Biochemist: The target is an HTH arsR-type domain-containing protein, and the site mixes helices and loops, with exposed backbone and charged side chains beside nonpolar patches. How does a nanobody satisfy the polar groups while covering the greasy ones?

The target sequence: MDLLEIFKALSNPTRLQILKGLKDPAKNFPPQDEGDVHTVGVCVSSIQEGIGLSQSTVSGYLATLQRVGLVEVRRIGQWTYYKRNEATISALAEIIGKDL

The starting nanobody: EVQLVESGGGLVQPGRSLTLSCAASGFTSPPNYMGWYRQAPGKQRELVAAINAAGIRYADSVKGRFTISRDNAKNSIYLQMNSLRPEDTALYYCAATEATSDGFQFYWGQGTQVTVSS

Predicted complex (target, then binder):
């Protein structure tokens, strides 16, 4: 786990909002055209629509979160989906509470 | 309290027009996304039109007939529905997202009924 890179990834209000939204994706994002949010996660287009930023900006935010392991990415056909990485987030919480 | 209040629904004949309105209130900051969804009896809720800073999206079934617009000063969106068909009969919902320091929140209105029948 690269702690500094995780803190850098979290030091953006929109990336933090995306991560928080993924805690209850069916409630927090617009309905998606394909795939069940509980099974595959939230597709990029639903995240983009909810945020209201360009697709390249949203994709960059998601790539940053994925690169540090805070979200997982899954591609099924032409659709790309994101979920929270609960293992990473749990490990981070323990490090903060015990080592910092 | 966040509120989305739809109005303008009703009973109309095929080929006629309606304008739906949705007024948003109680948001901490202007909604990032606003849109119209509809649900016909026995069907799943589907997108009709949505607007955000990146642009506008329409369902294929309404493209060229319906127009979404937004009045940022009133925090309102409108749906101009032209050339209405019986298959447009549905409960029409306004929806919006709010981005706050606590995350995203997605809100639904109560809906306004549109019935297209002779």
């Amino acid at each position: 786990m690269d702690l500094l890179e995780i803190f850098k990834a979290l030091s953006n209000p929109t990336r933090l909002q995306i991560l928080k939204g993924l805690k209850d994706p069916a409630k927090n994002f617009p309905p998606q055209d394909e795939g069940d949010v509980h099974t595959v996660g939230v597709c990029v287009s639903s995240i983009q629509e909810g945020i209201g930023l360009s697709q390249s900006t949203v994709s960059g935010y998601l790539a940053t979160l994925q690169r540090v392991g805070l979200v997982e990415v899954r591609r099924i056909g032409q659709w790309t989906y994101y979920k929270r990485n609960e293992a990473t987030i749990s490990a981070l919480a323990e490090i903060i509470g015990k080592d910092l | 309290e966040v509120q989305l209040v739809e109005s303008g629904g009703g009973l109309v004949q095929p080929g006629r027009s309606l304008t739906l309105s949705c007024a948003a209130s109680g948001f901490t900051s202007p909604p990032n996304y606003m849109g119209w969804y509809r649900q016909a009896p026995g069907k799943q809720r589907e997108l009709v039109a949505a607007i955000n800073a990146a642009g506008i999206r329409y369902a294929d079934s309404v493209k060229g007939r319906f127009t979404i617009s937004r009045d940022n000063a009133k925090n309102s969106i409108y749906l101009q529905m032209n050339s209405l068909r019986p298959e447009d009969t549905a409960l029409y919902y306004c929806a919006a997202t709010e981005a706050t320091s606590d995350g995203f929140q997605f809100y639904w209105g109560q809906g306004t009924q549109v019935t297209v029948s002779s």

Structural biologist: At the start, it sets aromatic side chains against target F29, P30 and P31, with hydrogen bonds and salt bridges around them. Every structure and outcome here is a computed estimate, not a measurement. Numbering runs sequentially along each chain, without an antibody scheme. Mutations are always in the binder, and each mutant is built on the template, the best design so far.

Biochemist: Binder R57 forms salt bridges with target D33 and E49, and T97 grazes target P30 and G50. With R57N/T97Q, would you predict a stronger or weaker binder?

Structural biologist: Weaker, by prediction, and no reliable pose emerges. Losing the positive charge may matter, but the two mutations aren't separated.

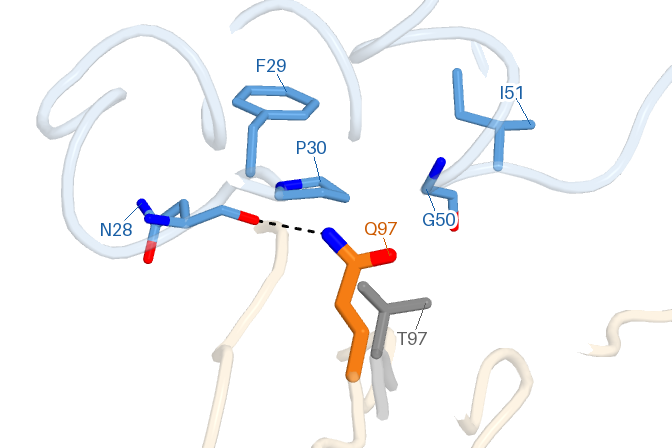
T97Q near target N28, F29, P30, G50 and I51, with the old side chain gray, the new one orange and target residues blue. Throughout, dashed lines are the polar contacts of just the one model drawn; the text counts only contacts that most of the models share.

Biochemist: In CDR3, F104 lies against target Q17, I18, F29 and I51, while Q105 brushes target K27 and N28. Would binding suffer with F104V/Q105K?

Structural biologist: No, predicted binding improves, and this becomes the template. V104 keeps target Q17 and F29, K105 grazes target N28, and binder T97 now rests on target P30. The smaller valine may let the loop settle, though lysine could contribute.

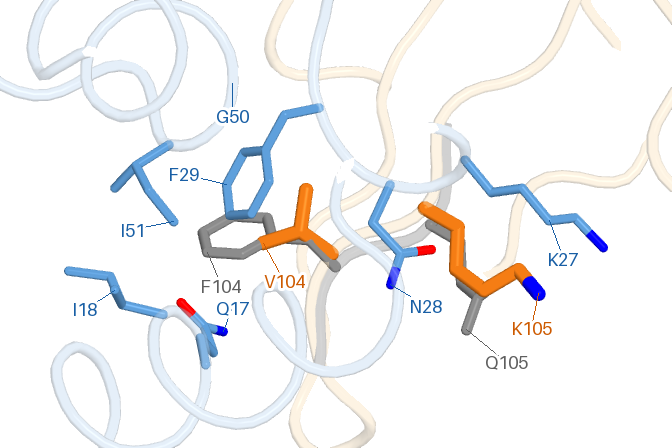
F104V/Q105K among target Q17, I18, K27, N28, F29 and I51.

Biochemist: D102 in CDR3 just reaches target K20. Suppose someone swaps in D102E. Is that an upgrade?

Structural biologist: More of a wash in the predictions, so the template stays. Glutamate keeps the charge and the same marginal contact, which probably explains it.

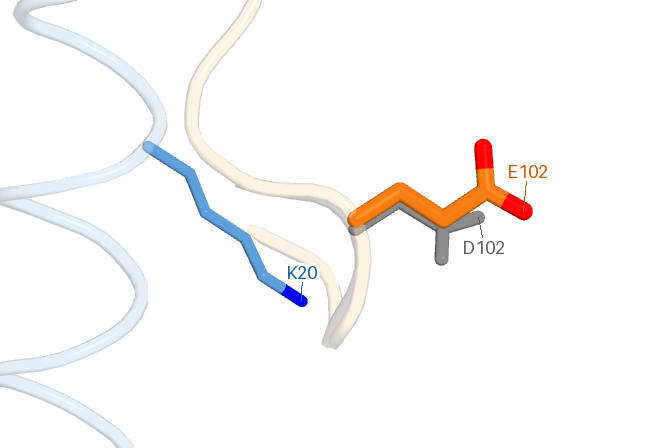
D102E beside target K20.

Biochemist: Binder A99 skims target Q17, and K105 skims target N28. Tell me what A99R/K105G does to affinity.

Structural biologist: It lowers predicted affinity and leaves the pose uncertain. Arginine might be hard to accommodate, or glycine might loosen CDR3.

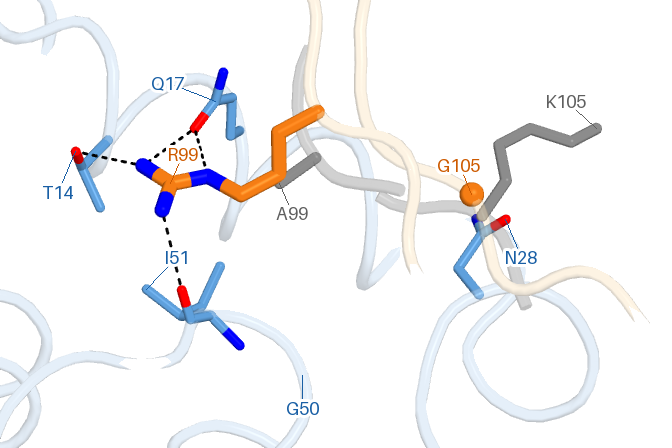
A99R/K105G with target T14, Q17, N28, G50 and I51.

Biochemist: G103 in CDR3 lightly touches target Q17 and K20. Does G103S hurt binding?

Structural biologist: Yes, it hurts computed binding. There is no dependable pose to read, but the loop may need a backbone shape that glycine adopts more easily.

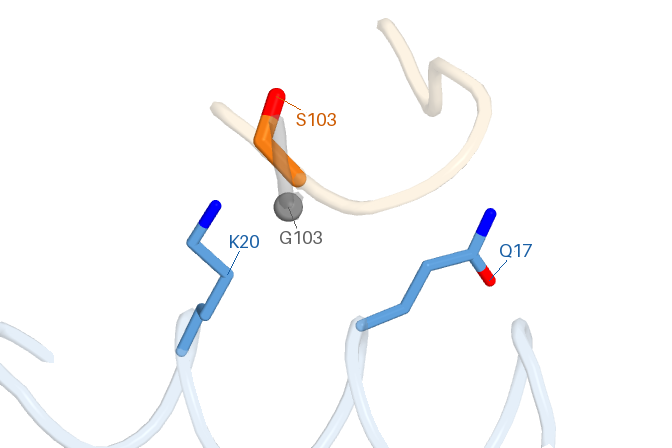
G103S near target Q17 and K20.

Biochemist: A54 in CDR2 grazes target Q48 and L53, and F106 in CDR3 covers target N28 through P31. A54V/F106L: good idea or bad?

Structural biologist: Good idea; predicted affinity rises sharply, and both mutations join the template. V54 packs against target L53, L106 retains only target N28, and binder V104 gains target I51. Added nonpolar contact and a less crowded CDR3 are both plausible causes.

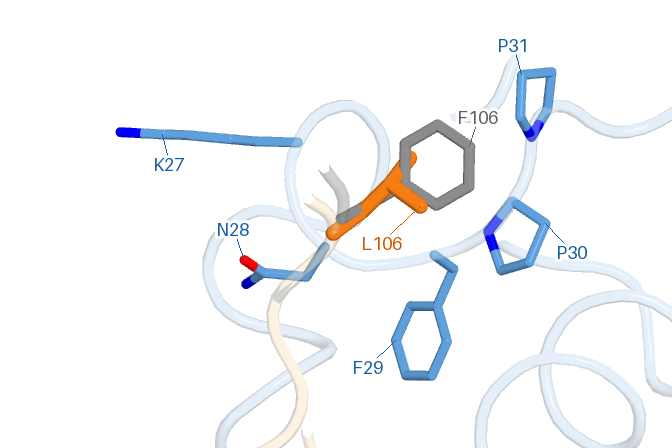
F106L alongside target K27 through P31.

Biochemist: Binder A99 scarcely meets target Q17, with which T100 makes a backbone hydrogen bond. Would A99H/T100S make a stronger or weaker binder?

Structural biologist: Weaker, as modelled. S100 keeps that bond, and H99 bonds to the backbone of target G50 and leans on target I51. However, binder N32 and V104 lose their packing against I51, and T97 loses target P30. The new contacts may come at their neighbours' expense.

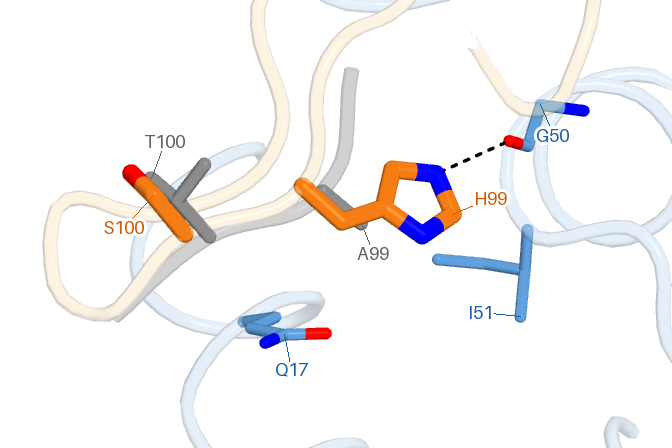
A99H/T100S with target Q17, G50 and I51.

Biochemist: Y33 in CDR1 rests on target P30 and E49. Binder T97 contacts target P30 and G50, bonding to the latter's backbone. Would binding suffer with Y33R/T97S?

Structural biologist: Yes, predicted binding suffers badly, with no trustworthy pose. Removing both the ring and threonine's methyl group probably strips away useful packing.

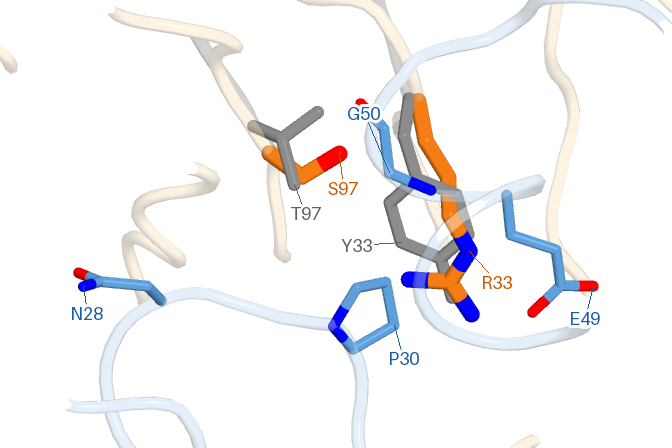
Y33R/T97S laid onto the template's pose, near target N28, P30, E49 and G50.

Biochemist: Binder V104 contacts target Q17, F29 and I51, and L106 contacts target N28. Suppose both phenylalanines return, as V104F/L106F. An upgrade?

Structural biologist: No, a large predicted downgrade. F104 touches target Q17 and I51, while F106 spans target N28 through P31 and adds a backbone bond with target K27. Yet binder R57 loses its salt bridge to target D33. The rings may shift the whole binder, so more local contact needn't mean a better fit.

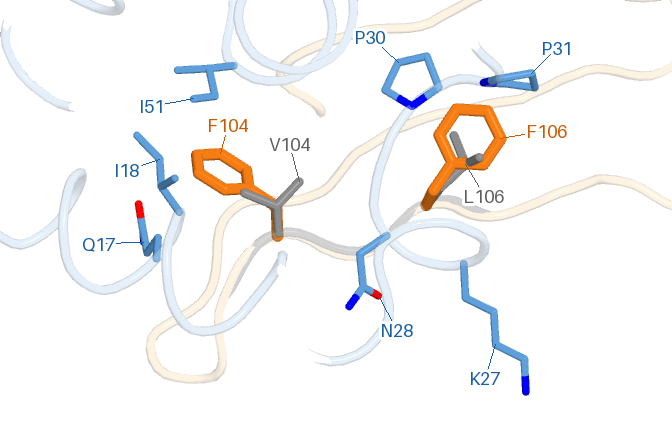
V104F/L106F among target Q17, K27, N28, P30, P31 and I51.

Biochemist: Binder A99 still only brushes target Q17. Tell me what A99M does to affinity.

Structural biologist: It raises predicted affinity, and M99 enters the template. Methionine lies against target Q17 and I51. Binder Y33 gains target G50, although N32 loses its packing on target I51. A flexible, nonpolar chain seems to suit this space, perhaps better than arginine or histidine, though each of those comes with a second mutation.

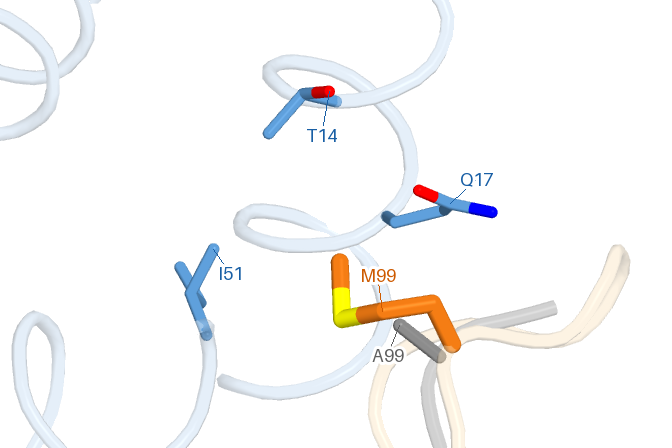
A99M beside target T14, Q17 and I51.

Biochemist: Binder V104 now sits against target Q17 and F29, with a backbone-to-backbone bond to Q17. K105 grazes target N28. Is V104F/K105Q stronger or weaker?

Structural biologist: Much weaker, by prediction. F104 contacts target F29, G50 and I51, Q105 still grazes N28, and binder T97 loses its packing on G50. The ring may compete with T97 for room.

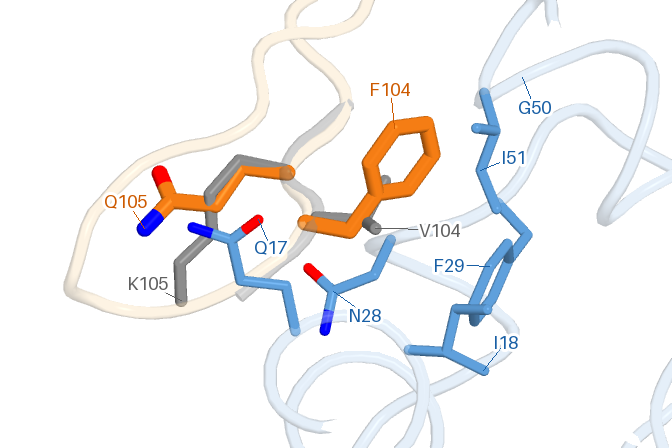
V104F/K105Q with target Q17, N28, F29, G50 and I51.

Biochemist: And V104F alone, from the same contacts with target Q17 and F29? Would binding suffer?

Structural biologist: Yes, computed binding falls steeply. The ring again meets target F29, G50 and I51, keeping the backbone bond to Q17 but not the packing there. Binder N32 even gains packing on I51, and G103 a backbone bond to Q17. This isolates position 104, where compact valine apparently seats the loop better.

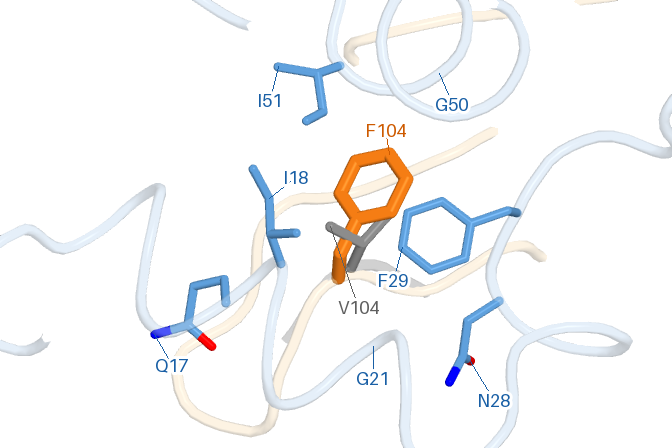
V104F among target Q17, I18, F29, G50 and I51.

Biochemist: Binder Y33 covers target P30, E49 and G50. Would swapping in Y33S be an upgrade?

Structural biologist: No, a predicted downgrade. Serine bonds to the backbone of target E49 and still touches G50, but no longer packs against P30 or E49. The hydrogen bond seems a poor exchange for the ring's broad surface.

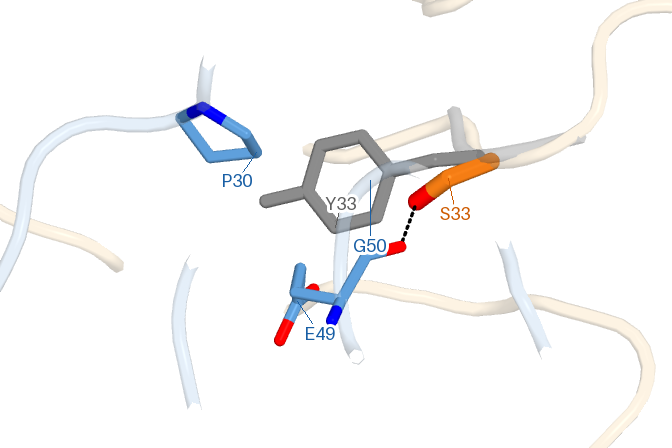
Y33S near target P30, E49 and G50.

Biochemist: Binder K105 hardly touches target N28. What does K105Y do to affinity?

Structural biologist: It lowers it in the model. Tyrosine also just grazes N28, so direct contact doesn't explain the drop. Binder V104 loses its backbone bond with target Q17, suggesting an indirect effect on loop shape.

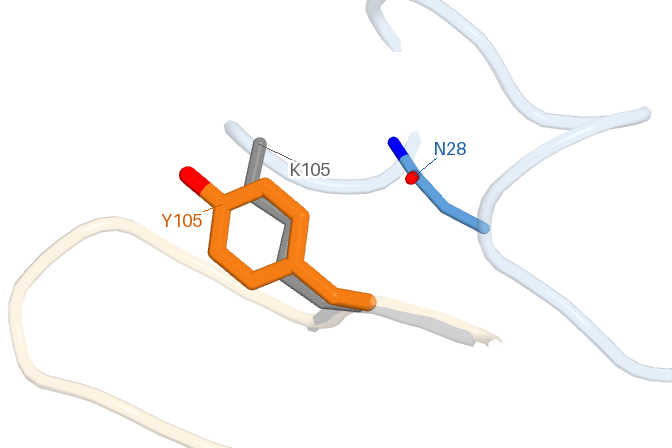
K105Y beside target N28.

Biochemist: N52 in CDR2 bonds to the backbone of target E49 and rests on target G52. Binder G103 skims target Q17, K20 and G21. Does N52P/G103P hurt?

Structural biologist: Yes, it greatly hurts predicted binding, and the pose is unresolved. Proline cannot donate asparagine's hydrogen bond, and it could distort either loop.

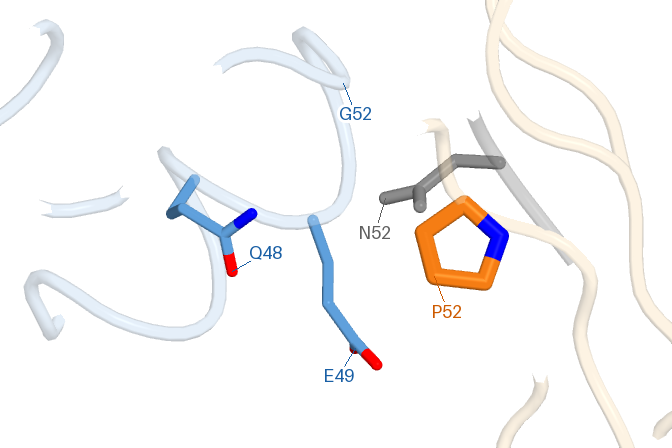
N52P laid onto the template's pose, with target Q48, E49 and G52.

Biochemist: A53 in CDR2 brushes target G52, and V104 holds target Q17 and F29. A53S/V104L: good idea or bad?

Structural biologist: Bad idea; expected binding drops a long way. S53 bonds to the backbone of target G52, while L104 leaves Q17 and lies on target F29, G50 and I51. That resembles phenylalanine's packing, so I suspect size at 104, without excluding the serine.

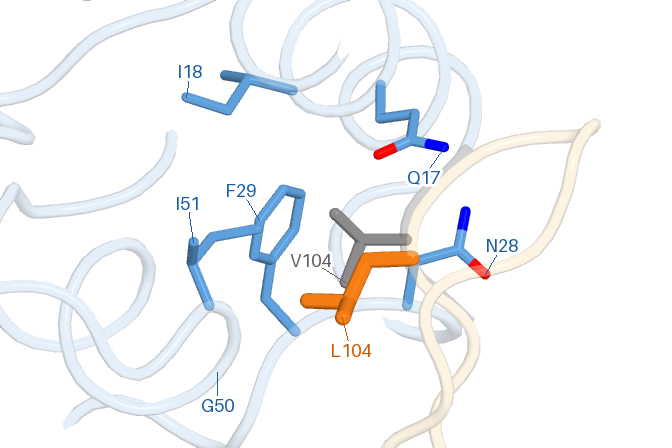
V104L among target Q17, I18, F29, G50 and I51.

Biochemist: Binder Y33 lies over target P30, E49 and G50, and R57 pairs with E49. Would you call Y33H/R57S stronger or weaker?

Structural biologist: Far weaker, as predicted, with no convincing pose. A smaller, more polar ring and a missing positive charge could both loosen the hold around target E49.

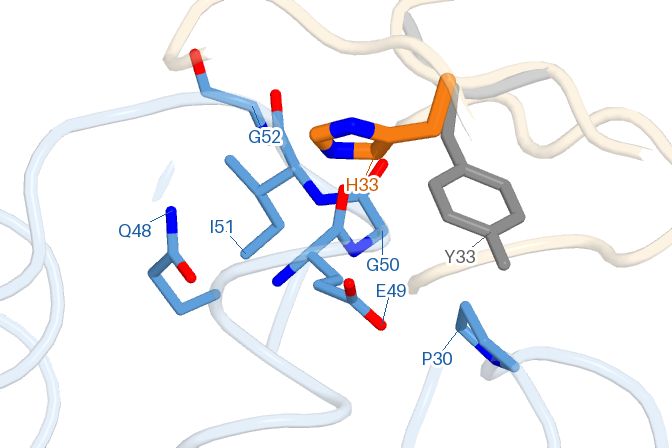
Y33H laid onto the template's pose, near target P30 and Q48 through G52.

Biochemist: Binder L106 rests against target N28. Would binding suffer with L106R?

Structural biologist: Yes, modelled binding suffers severely. Arginine reaches target K27, N28 and P30, but binder T97 loses its bond to the backbone of target G50. That loss, or positive charge placed near K27, may be responsible.

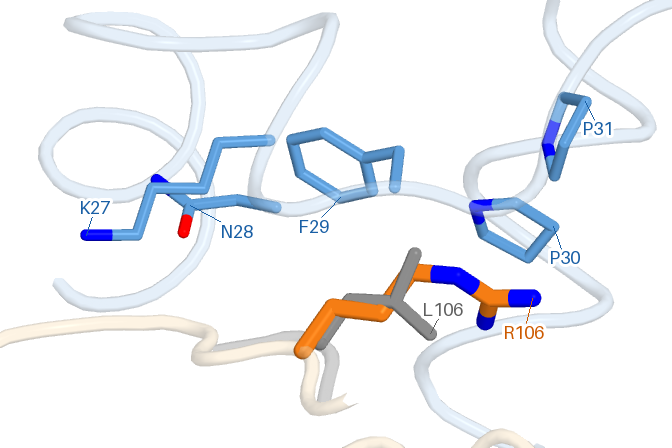
L106R alongside target K27 through P31.

Biochemist: Binder T97 packs against target G50 and bonds to its backbone, while V104 engages target Q17 and F29. Suppose someone swaps in T97Y/V104M. An upgrade?

Structural biologist: No, a large predicted downgrade. No pose is reliable enough to interpret, but both side chains grow, so crowding is plausible.

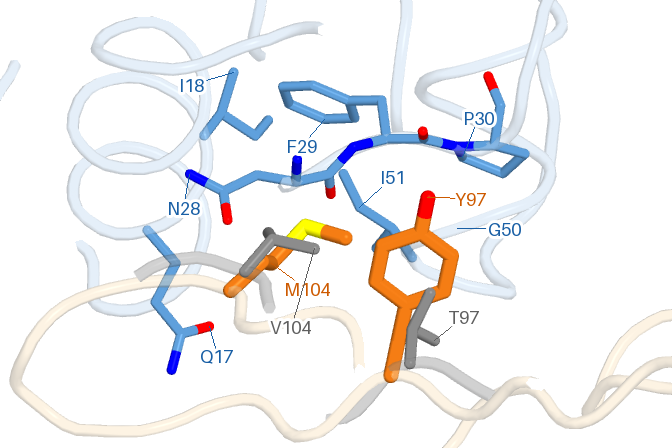
T97Y/V104M with target Q17, F29, P30, G50 and I51.

Biochemist: Which design comes out best overall?

Structural biologist: The one carrying A54V/A99M/F104V/Q105K/F106L. It is predicted to bind far better than the start, and its interface is modelled with confidence.

Its sequence: EVQLVESGGGLVQPGRSLTLSCAASGFTSPPNYMGWYRQAPGKQRELVAAINAVGIRYADSVKGRFTISRDNAKNSIYLQMNSLRPEDTALYYCAATEMTSDGVKLYWGQGTQVTVSS

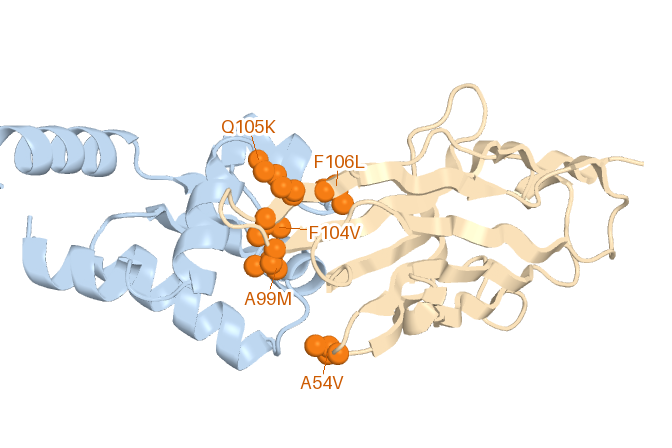
The final complex, with the target pale blue, the binder pale orange and side chains that differ from the start as orange spheres.

Biochemist: So what does this target want from a binder?

Structural biologist: The predictions favor well-sized nonpolar side chains among hydrogen bonds to the target's backbone. In CDR3, that means compact V104 against target Q17 and F29, and flexible M99 against target Q17 and I51. In CDR1, it means aromatic Y33 over target P30, E49 and G50. Single mutations support those choices, along with glycine over serine at 103, lysine over tyrosine at 105 and leucine over arginine at 106.

The favored design also puts V54 on target L53, pairs R57 with target E49, and uses N52 and T97 to bond to the backbone of target E49 and G50, though none of these is tested alone. Binder N32, T100 and S101 add hydrogen bonds, and framework Y37 and W108 cover target P31.

The predictions argue against bulk at 104, arginine at 106 and losing the ring at 33, and less certainly against prolines at 52 and 103 or larger residues at 97. They repeatedly disfavor mutants that gain a contact while disturbing those already in place.